Designing a minibinder against a polymerase beta domain protein

Our target is the polymerase beta domain protein region protein from the Patescibacteria group.

The target sequence, which may be one domain of that protein: MTKSDSLIKSLVAKITDYKPEKVIVFGSLVKGTWSKDSDIDLAIIKKTNQPFYRRAADVRKMLRSRIPLDVFVFTPKEYEEAKKTNELVAEIDRTGRIVYGSAS

The starting binder sequence: MTIAEQLTALAREFERAARAGDPARVQEAFFELQERFQDNIRLVSDEVVDELASTLGRYSRSDARQFLLAVEFSRRAAARQ

Co-folded model of the target and the binder:
């Protein structure tokens, strides 16, 4: 709880300048299987007109994490639709831990 | 060259950059592949998408997952127009 929570707090503190609506941690961190060789899996909900495929690079640069990040940035509309039809997004919604923002 | 051939060539550049350990070239090839796909979304088959994702995934699971989601969202948006 202490080391991974400290890492998450650090990432959230840096990402507030991005002004996301919500940040969700998922994957191995929430399943309790995270190790030093694991990526950190983040889903970010953000109102933006930027194309999907460019959003993650901006977030990675902002965070400057030494640990590899697997970042997905959805608009609220994309997230609400994809959680109904996409297996990964449905899993994020069911099992992910909200670490910033309110449950929408 | 066909769009499929152009995308395949970009995936091969991604592969060469990954093998060379050149992350800047990897990122550039990845973005160019994604832009070329976006500009030609209606011309690209599911079979080509799967082949591209397989190539990306040999070197980066993250990039393959990003690409497949980008494809899904772009096709969904295009279908509404």
């Amino acid at each position: 709880m202490t080391k991974s929570d400290s890492l998450i707090k650090s990432l959230v503190a840096k990402i507030t300048d991005y002004k996301p609506e919500k940040v969700i941690v998922f994957g191995s961190l929430v399943k309790g299987t995270w190790s030093k060789d694991s990526d950190i899996d983040l889903a970010i909900i953000k109102k933006t007109n930027q194309p999907f495929y460019r959003r993650a690079a901006d977030v990675r640069k902002m965070l400057r994490s030494r640990i590899p990040l697997d970042v997905f940035v959805f608009t609220p509309k994309e997230y609400e639709e994809a959680k109904k039809t996409n297996e990964l997004v449905a899993e994020i919604d069911r099992t992910g831990r909200i670490v910033y923002g309110s449950a929408s | 060259m066909t769009i499929a051939e152009q995308l395949t060539a970009l995936a091969r550049e991604f592969e060469r950059a990954a093998r060379a350990g050149d992350p800047a070239r990897v990122q550039e090839a990845f973005f160019e592949l994604q832009e070329r796909f976006q500009d030609n979304i209606r011309l690209v088959s599911d079979e080509v998408v799967d082949e591209l994702a397989s190539t990306l995934g040999r070197y980066s699971r993250s990039d393959a997952r990003q690409f497949l989601l980008a494809v899904e969202f772009s096709r969904r948006a295009a279908a509404r127009q």

Nothing here was measured in an experiment; the structures and the effects on binding are all computational predictions.

We begin with the starting binder as our baseline and make Gln34Met/Arg65Tyr/Leu69Met/Arg76Phe. This design ranks far worse. Met34 keeps the contact with target Tyr53, and Met69 reaches beyond target Phe52 and Phe72 to Phe74, Asn86 and Val89. But Tyr65 gives up a salt bridge to target Asp70, and Phe76 loses a hydrogen bond to target Thr85. The extra packing may be poor compensation for those polar interactions.

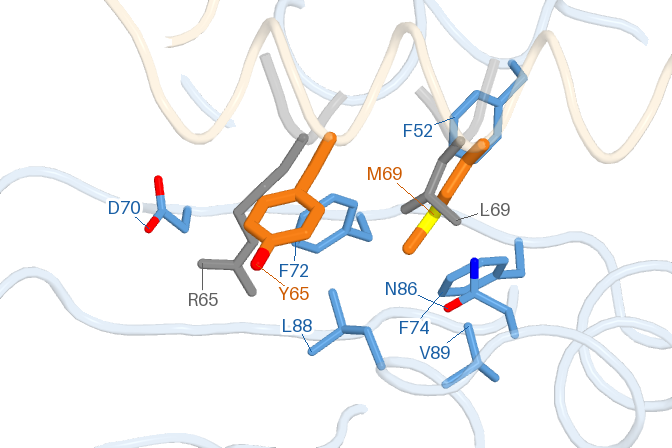
Leu69Met and Arg65Tyr near target Phe52, Asp70 and Phe72, with old side chains in gray, new ones in orange and target residues in blue. In every panel, a dashed line is a polar contact in that particular model; a bond that most other predictions lack is treated as absent in the text.

Back on the starting binder, Phe73Asp/Arg76Thr is expected to hurt badly. In the baseline, Phe73 lies among target Phe52, Phe74, Glu78 and Ala82. Aspartate would put a negative charge beside aromatic rings and another acid, while threonine may be too short to reach target Thr85. That is inference, since the variant cannot be placed reliably on the target.

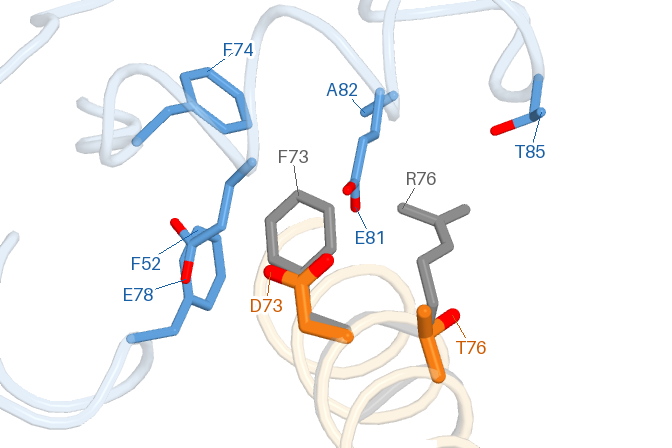
Phe73Asp and Arg76Thr, overlaid on the baseline pose, near target Phe52, Glu78 and Thr85.

With Leu69Phe/Arg76Glu, the design ranks worse. The new ring extends to target Phe74, Asn86 and Val89, and binder Asp63 gains a salt bridge to target Arg60. However, Glu76 only grazes target Thr85, and binder Glu72 no longer packs against target Asn86. Again, broader contact at position 69 comes with losses nearby, and we cannot separate their effects.

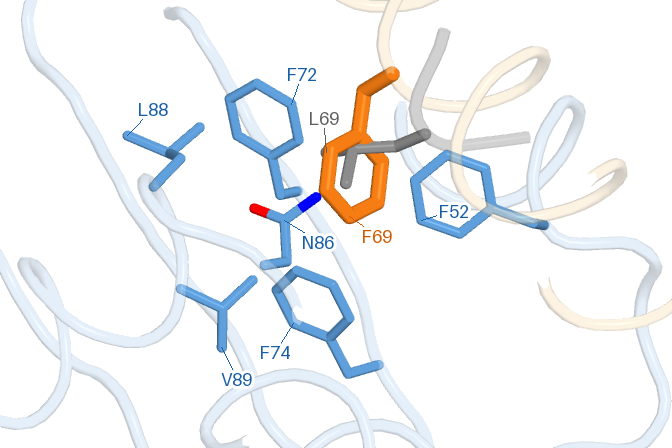
Leu69Phe among target Phe52, Phe72, Phe74 and Val89.

Next comes Ala70Glu/Glu72Tyr, which ranks far worse and yields no dependable binding pose. The binder's small Ala70 rests on target Phe52, where a charged glutamate is probably unwelcome. Tyrosine may also disrupt the hydrogen bond from binder Glu72 to target Asn86.

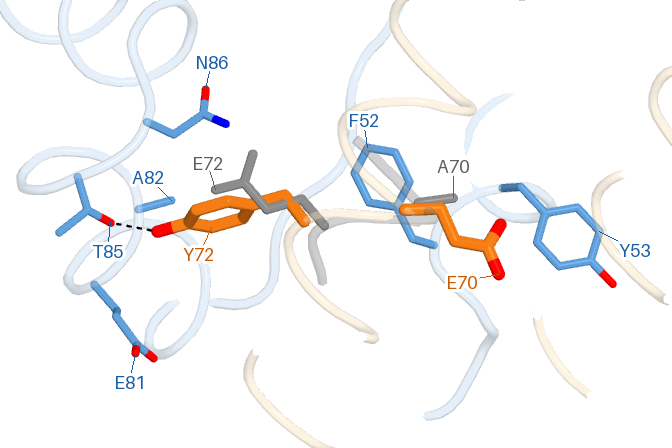
Ala70Glu and Glu72Tyr near target Phe52, Tyr53 and Asn86.

Gln27Tyr/Gln34Met/Glu35Phe/Gln66Tyr is expected to hurt a great deal. The new arrangement is uncertain, so consider what is removed. Binder Glu35 hydrogen-bonds to target Tyr53 and pairs with target Arg54, and phenylalanine can do neither. Binder Gln66 hydrogen-bonds to the backbone of target Val71, a geometry that a bulky tyrosine may struggle to reproduce.

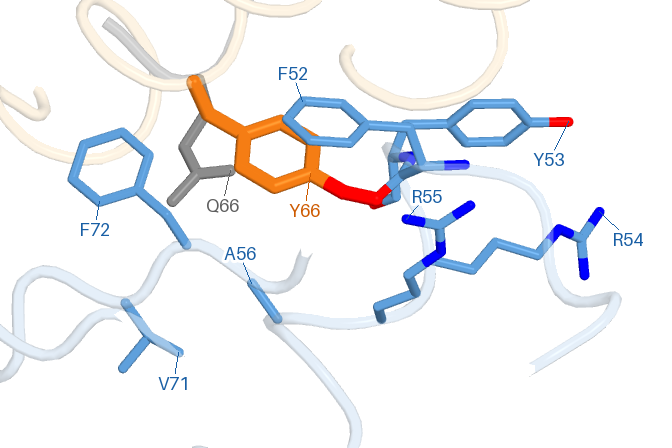
Gln66Tyr beside target Phe52, Val71 and Phe72.

The Gln27Glu/Leu69Gln design also ranks far worse, with no trustworthy model of its contacts. Binder Gln27 only brushes the target, whereas Leu69 sits against target Phe52 and Phe72. A polar amide on those rings is the likelier problem, although the two mutations come together.

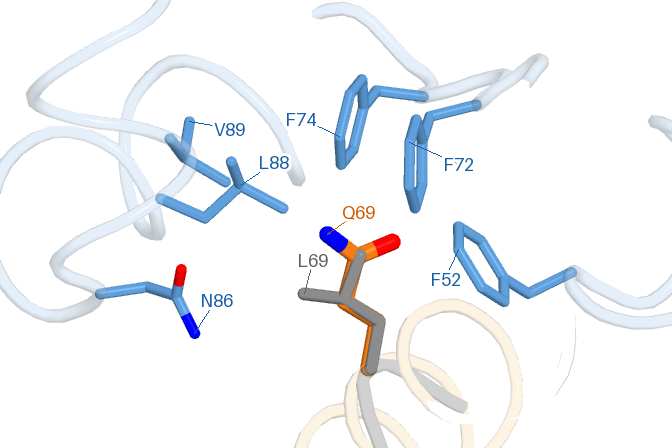
Leu69Gln, overlaid on the baseline pose, near target Phe52, Phe72 and Phe74.

Now take Leu69Arg alone. It ranks far worse, and here we can assign the effect to one position. No clear pose emerges, but the chemistry suggests a reason: leucine covers target Phe52 and Phe72 with hydrocarbon, while arginine brings a long side chain and a charge that is costly to bury.

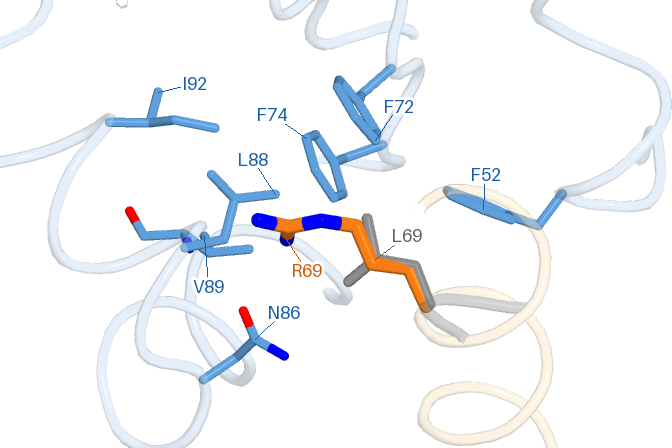
Leu69Arg, overlaid on the baseline pose, near target Phe52, Phe72 and Leu88.

For Phe31Tyr/Arg65Met, the ranking is again far worse, and the binder's placement is unresolved. Tyrosine adds a hydroxyl to a ring that lies on target Ala57. Methionine could mimic the way binder Arg65 leans on target Phe72 and Leu88, but it cannot form the salt bridge to target Asp70, which may be the more important difference.

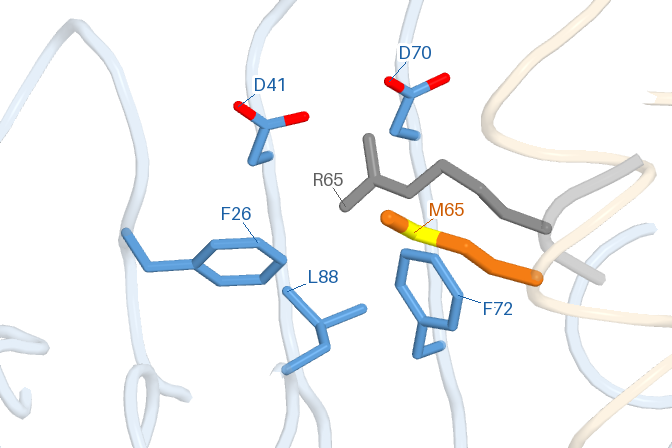
Arg65Met near target Asp70, Phe72 and Leu88.

Together, Phe31Met/Gln34His/Arg65Glu/Phe73Asn are expected to hurt severely. Without a reliable complex, we reason from the baseline. Glu65 would face target Asp70 with a like charge, and Asn73 would offer a polar group to target Phe52 and Phe74. Either could mask whatever the other mutations do near target Tyr53 and Ala57.

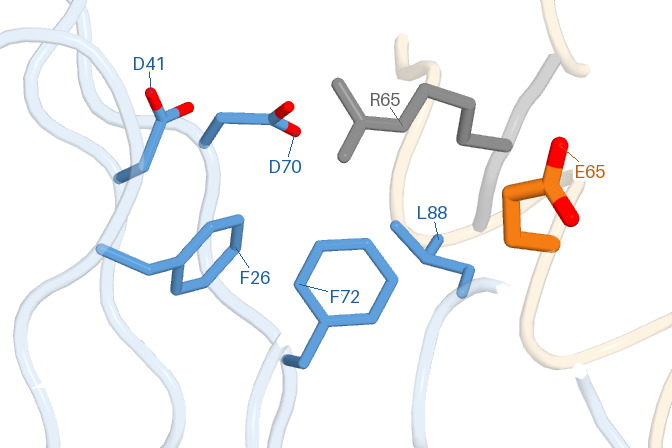
Arg65Glu near target Asp41, Asp70 and Phe72.

Gln34Tyr/Glu35Leu/Arg65Ile/Phe73Leu ranks far worse as well, and its pose is in doubt. Leucine at 73 preserves hydrophobic character, but Leu35 and Ile65 remove the charged partners of target Arg54 and Asp70. Those pairings may help hold the binder's second and fourth helices in register. Our baseline is still the starting binder.

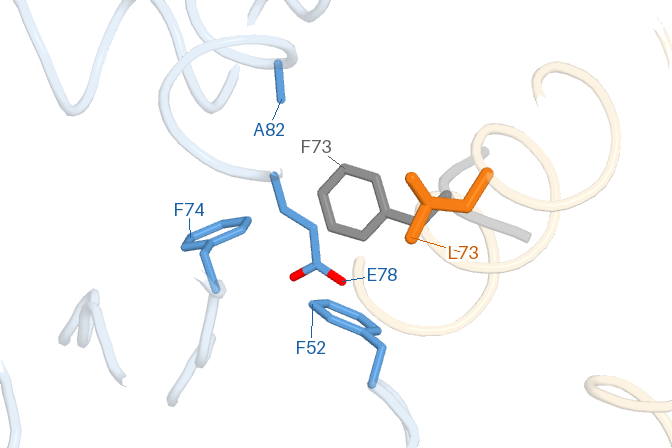
Phe73Leu, overlaid on the baseline pose, among target Phe52, Phe74, Glu78 and Ala82.

Now take Phe31Met alone. It ranks better and becomes the baseline. Where phenylalanine touched target Ala57, methionine lies against target Tyr53 and Arg54, and its flexible chain may follow that surface more closely. Notice that we met this mutation earlier, in a combination that concealed its value.

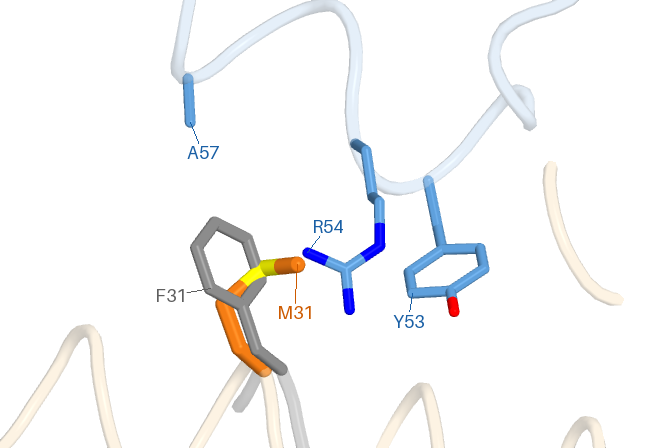
Phe31Met beside target Tyr53, Arg54 and Ala57.

From there, Met31Phe/Gln34Ser/Glu72Asp/Phe73Val is expected to help, and we carry all four forward. The restored Phe31 now touches target Tyr53 and Arg54 as well as Ala57. Ser34 still meets target Tyr53, and Asp72 keeps the hydrogen bond to target Asn86. Val73 retains target Phe52 and Glu78 but lets go of Phe74 and Ala82. Elsewhere, binder Arg76 and Arg80 settle against target Thr85 and Lys77, while the losses include binder Glu35's salt bridge to target Arg54. Smaller side chains may let the helices seat differently, but no single mutation can take the credit.

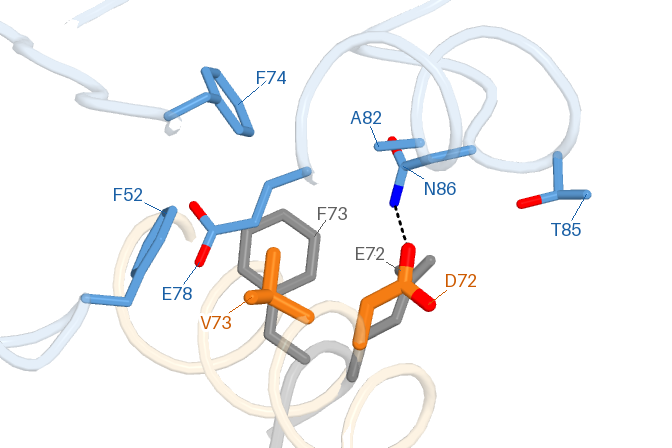
Phe73Val and Glu72Asp near target Phe52, Glu78 and Asn86.

On this new baseline, Gln66Asn ranks far worse, so we set it aside. The shorter amide still hydrogen-bonds to the backbone of target Val71 and still touches target Phe72. Binder Arg80 loses its contact with target Lys77, but the contacts do not really explain so large a drop.

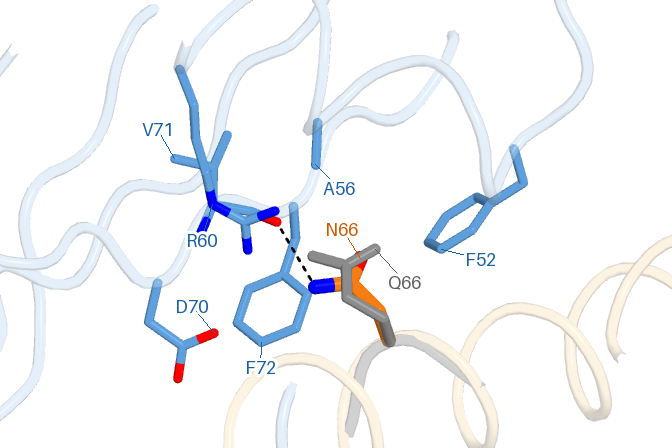
Gln66Asn beside target Asp70, Val71 and Phe72.

Gln27Ile/Ser34Met/Ala70Phe/Val73Phe is expected to hurt substantially. Ile27 has no stable partner, and Met34 stays on target Tyr53. Phe70 spans target Phe52 and Tyr53, and Phe73 recovers target Phe74 and Ala82, while binder Arg80 again leaves target Lys77. Perhaps the added bulk disturbs how the helices sit; touching more of the target clearly does not guarantee a better ranking.

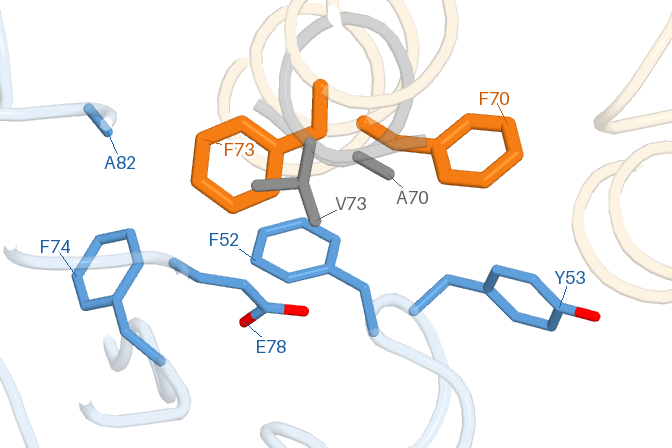
Val73Phe and Ala70Phe near target Phe52, Tyr53 and Phe74.

With Arg65His/Gln66Asp/Leu69Ile/Arg76Leu, we get a design that ranks far worse and has no convincing pose, so the baseline stands. Histidine is a short, mostly neutral substitute for the arginine paired with target Asp70, and Asp66 would add negative charge nearby. Isoleucine changes the shape presented to the target's aromatic patch, and leucine's side chain cannot hydrogen-bond to target Thr85. Any of these could contribute.

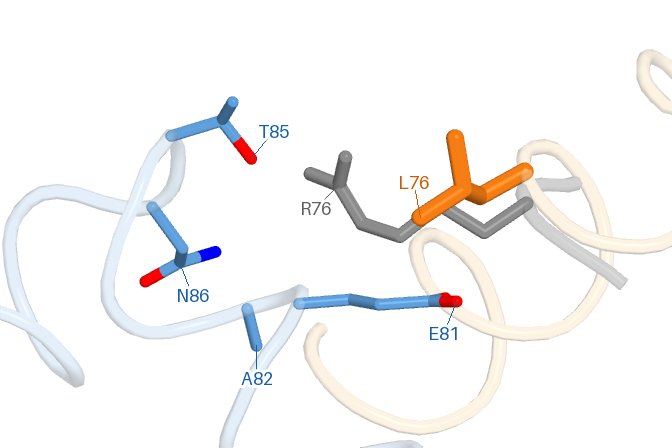
Arg76Leu, overlaid on the baseline pose, near target Glu81, Thr85 and Asn86.

Next comes Phe37Val/Gln66Asn, which ranks better and becomes the baseline. Asn66 keeps glutamine's contacts with target Val71 and Phe72, and neither residue at binder position 37 steadily touches the target. Yet Gln66Asn alone ranks far worse against the same baseline, so Phe37Val makes the difference in this pairing. Binder Phe30 and Gln38 now both lie against target Tyr53, suggesting that the smaller valine lets the second helix adjust. We have no design that tests Phe37Val by itself.

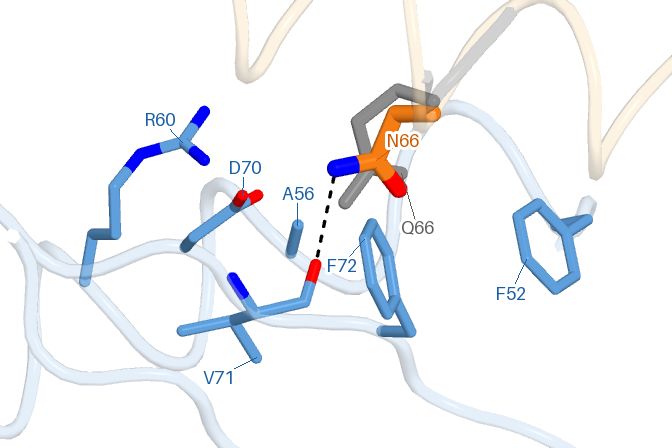
Gln66Asn near target Phe52, Val71 and Phe72.

That design is our overall best. It carries Gln34Ser/Phe37Val/Gln66Asn/Glu72Asp/Phe73Val, ranks far better than the starting binder, and has a confidently predicted interface.

Its sequence: MTIAEQLTALAREFERAARAGDPARVQEAFFELSERVQDNIRLVSDEVVDELASTLGRYSRSDARNFLLAVDVSRRAAARQ

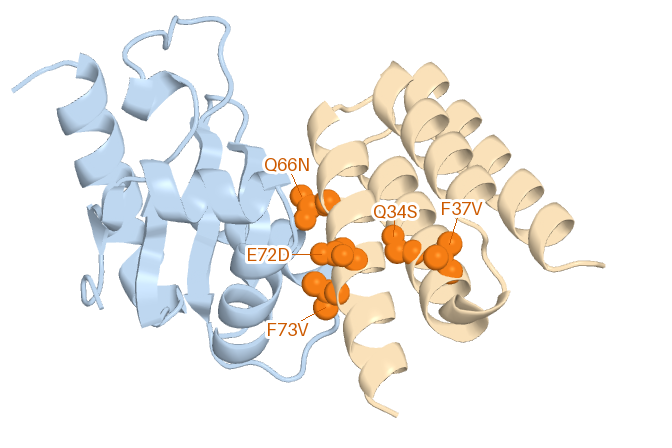
The whole final complex, with the target in pale blue, the binder in pale orange and side chains that differ from the start as orange spheres.

So what does this target want? On the binder's second helix, the predictions favor surrounding target Tyr53 with Phe30, Phe31, Ser34, Glu35 and Gln38. Position 31 suits a hydrophobic residue, methionine or phenylalanine depending on context. On the fourth helix, they favor modest nonpolar side chains, Leu69, Ala70 and Val73, over the patch formed by target Phe52, Phe72 and Phe74.

Around that patch, they favor polar partners: binder Arg61, Ser62 and Arg65 for target Asp70, an acid at 72 for target Asn86, and arginines at 76 and 80 for target Thr85 and Glu81. An amide at binder position 66 meets the backbone of target Val71, with asparagine favored only alongside binder Val37.

The predictions argue against arginine at binder position 69. Less directly, because those mutations come in groups, they also argue against other charged or polar residues on the aromatic patch, against replacing binder Arg65 or Arg76, and against adding bulky rings just to gain contact.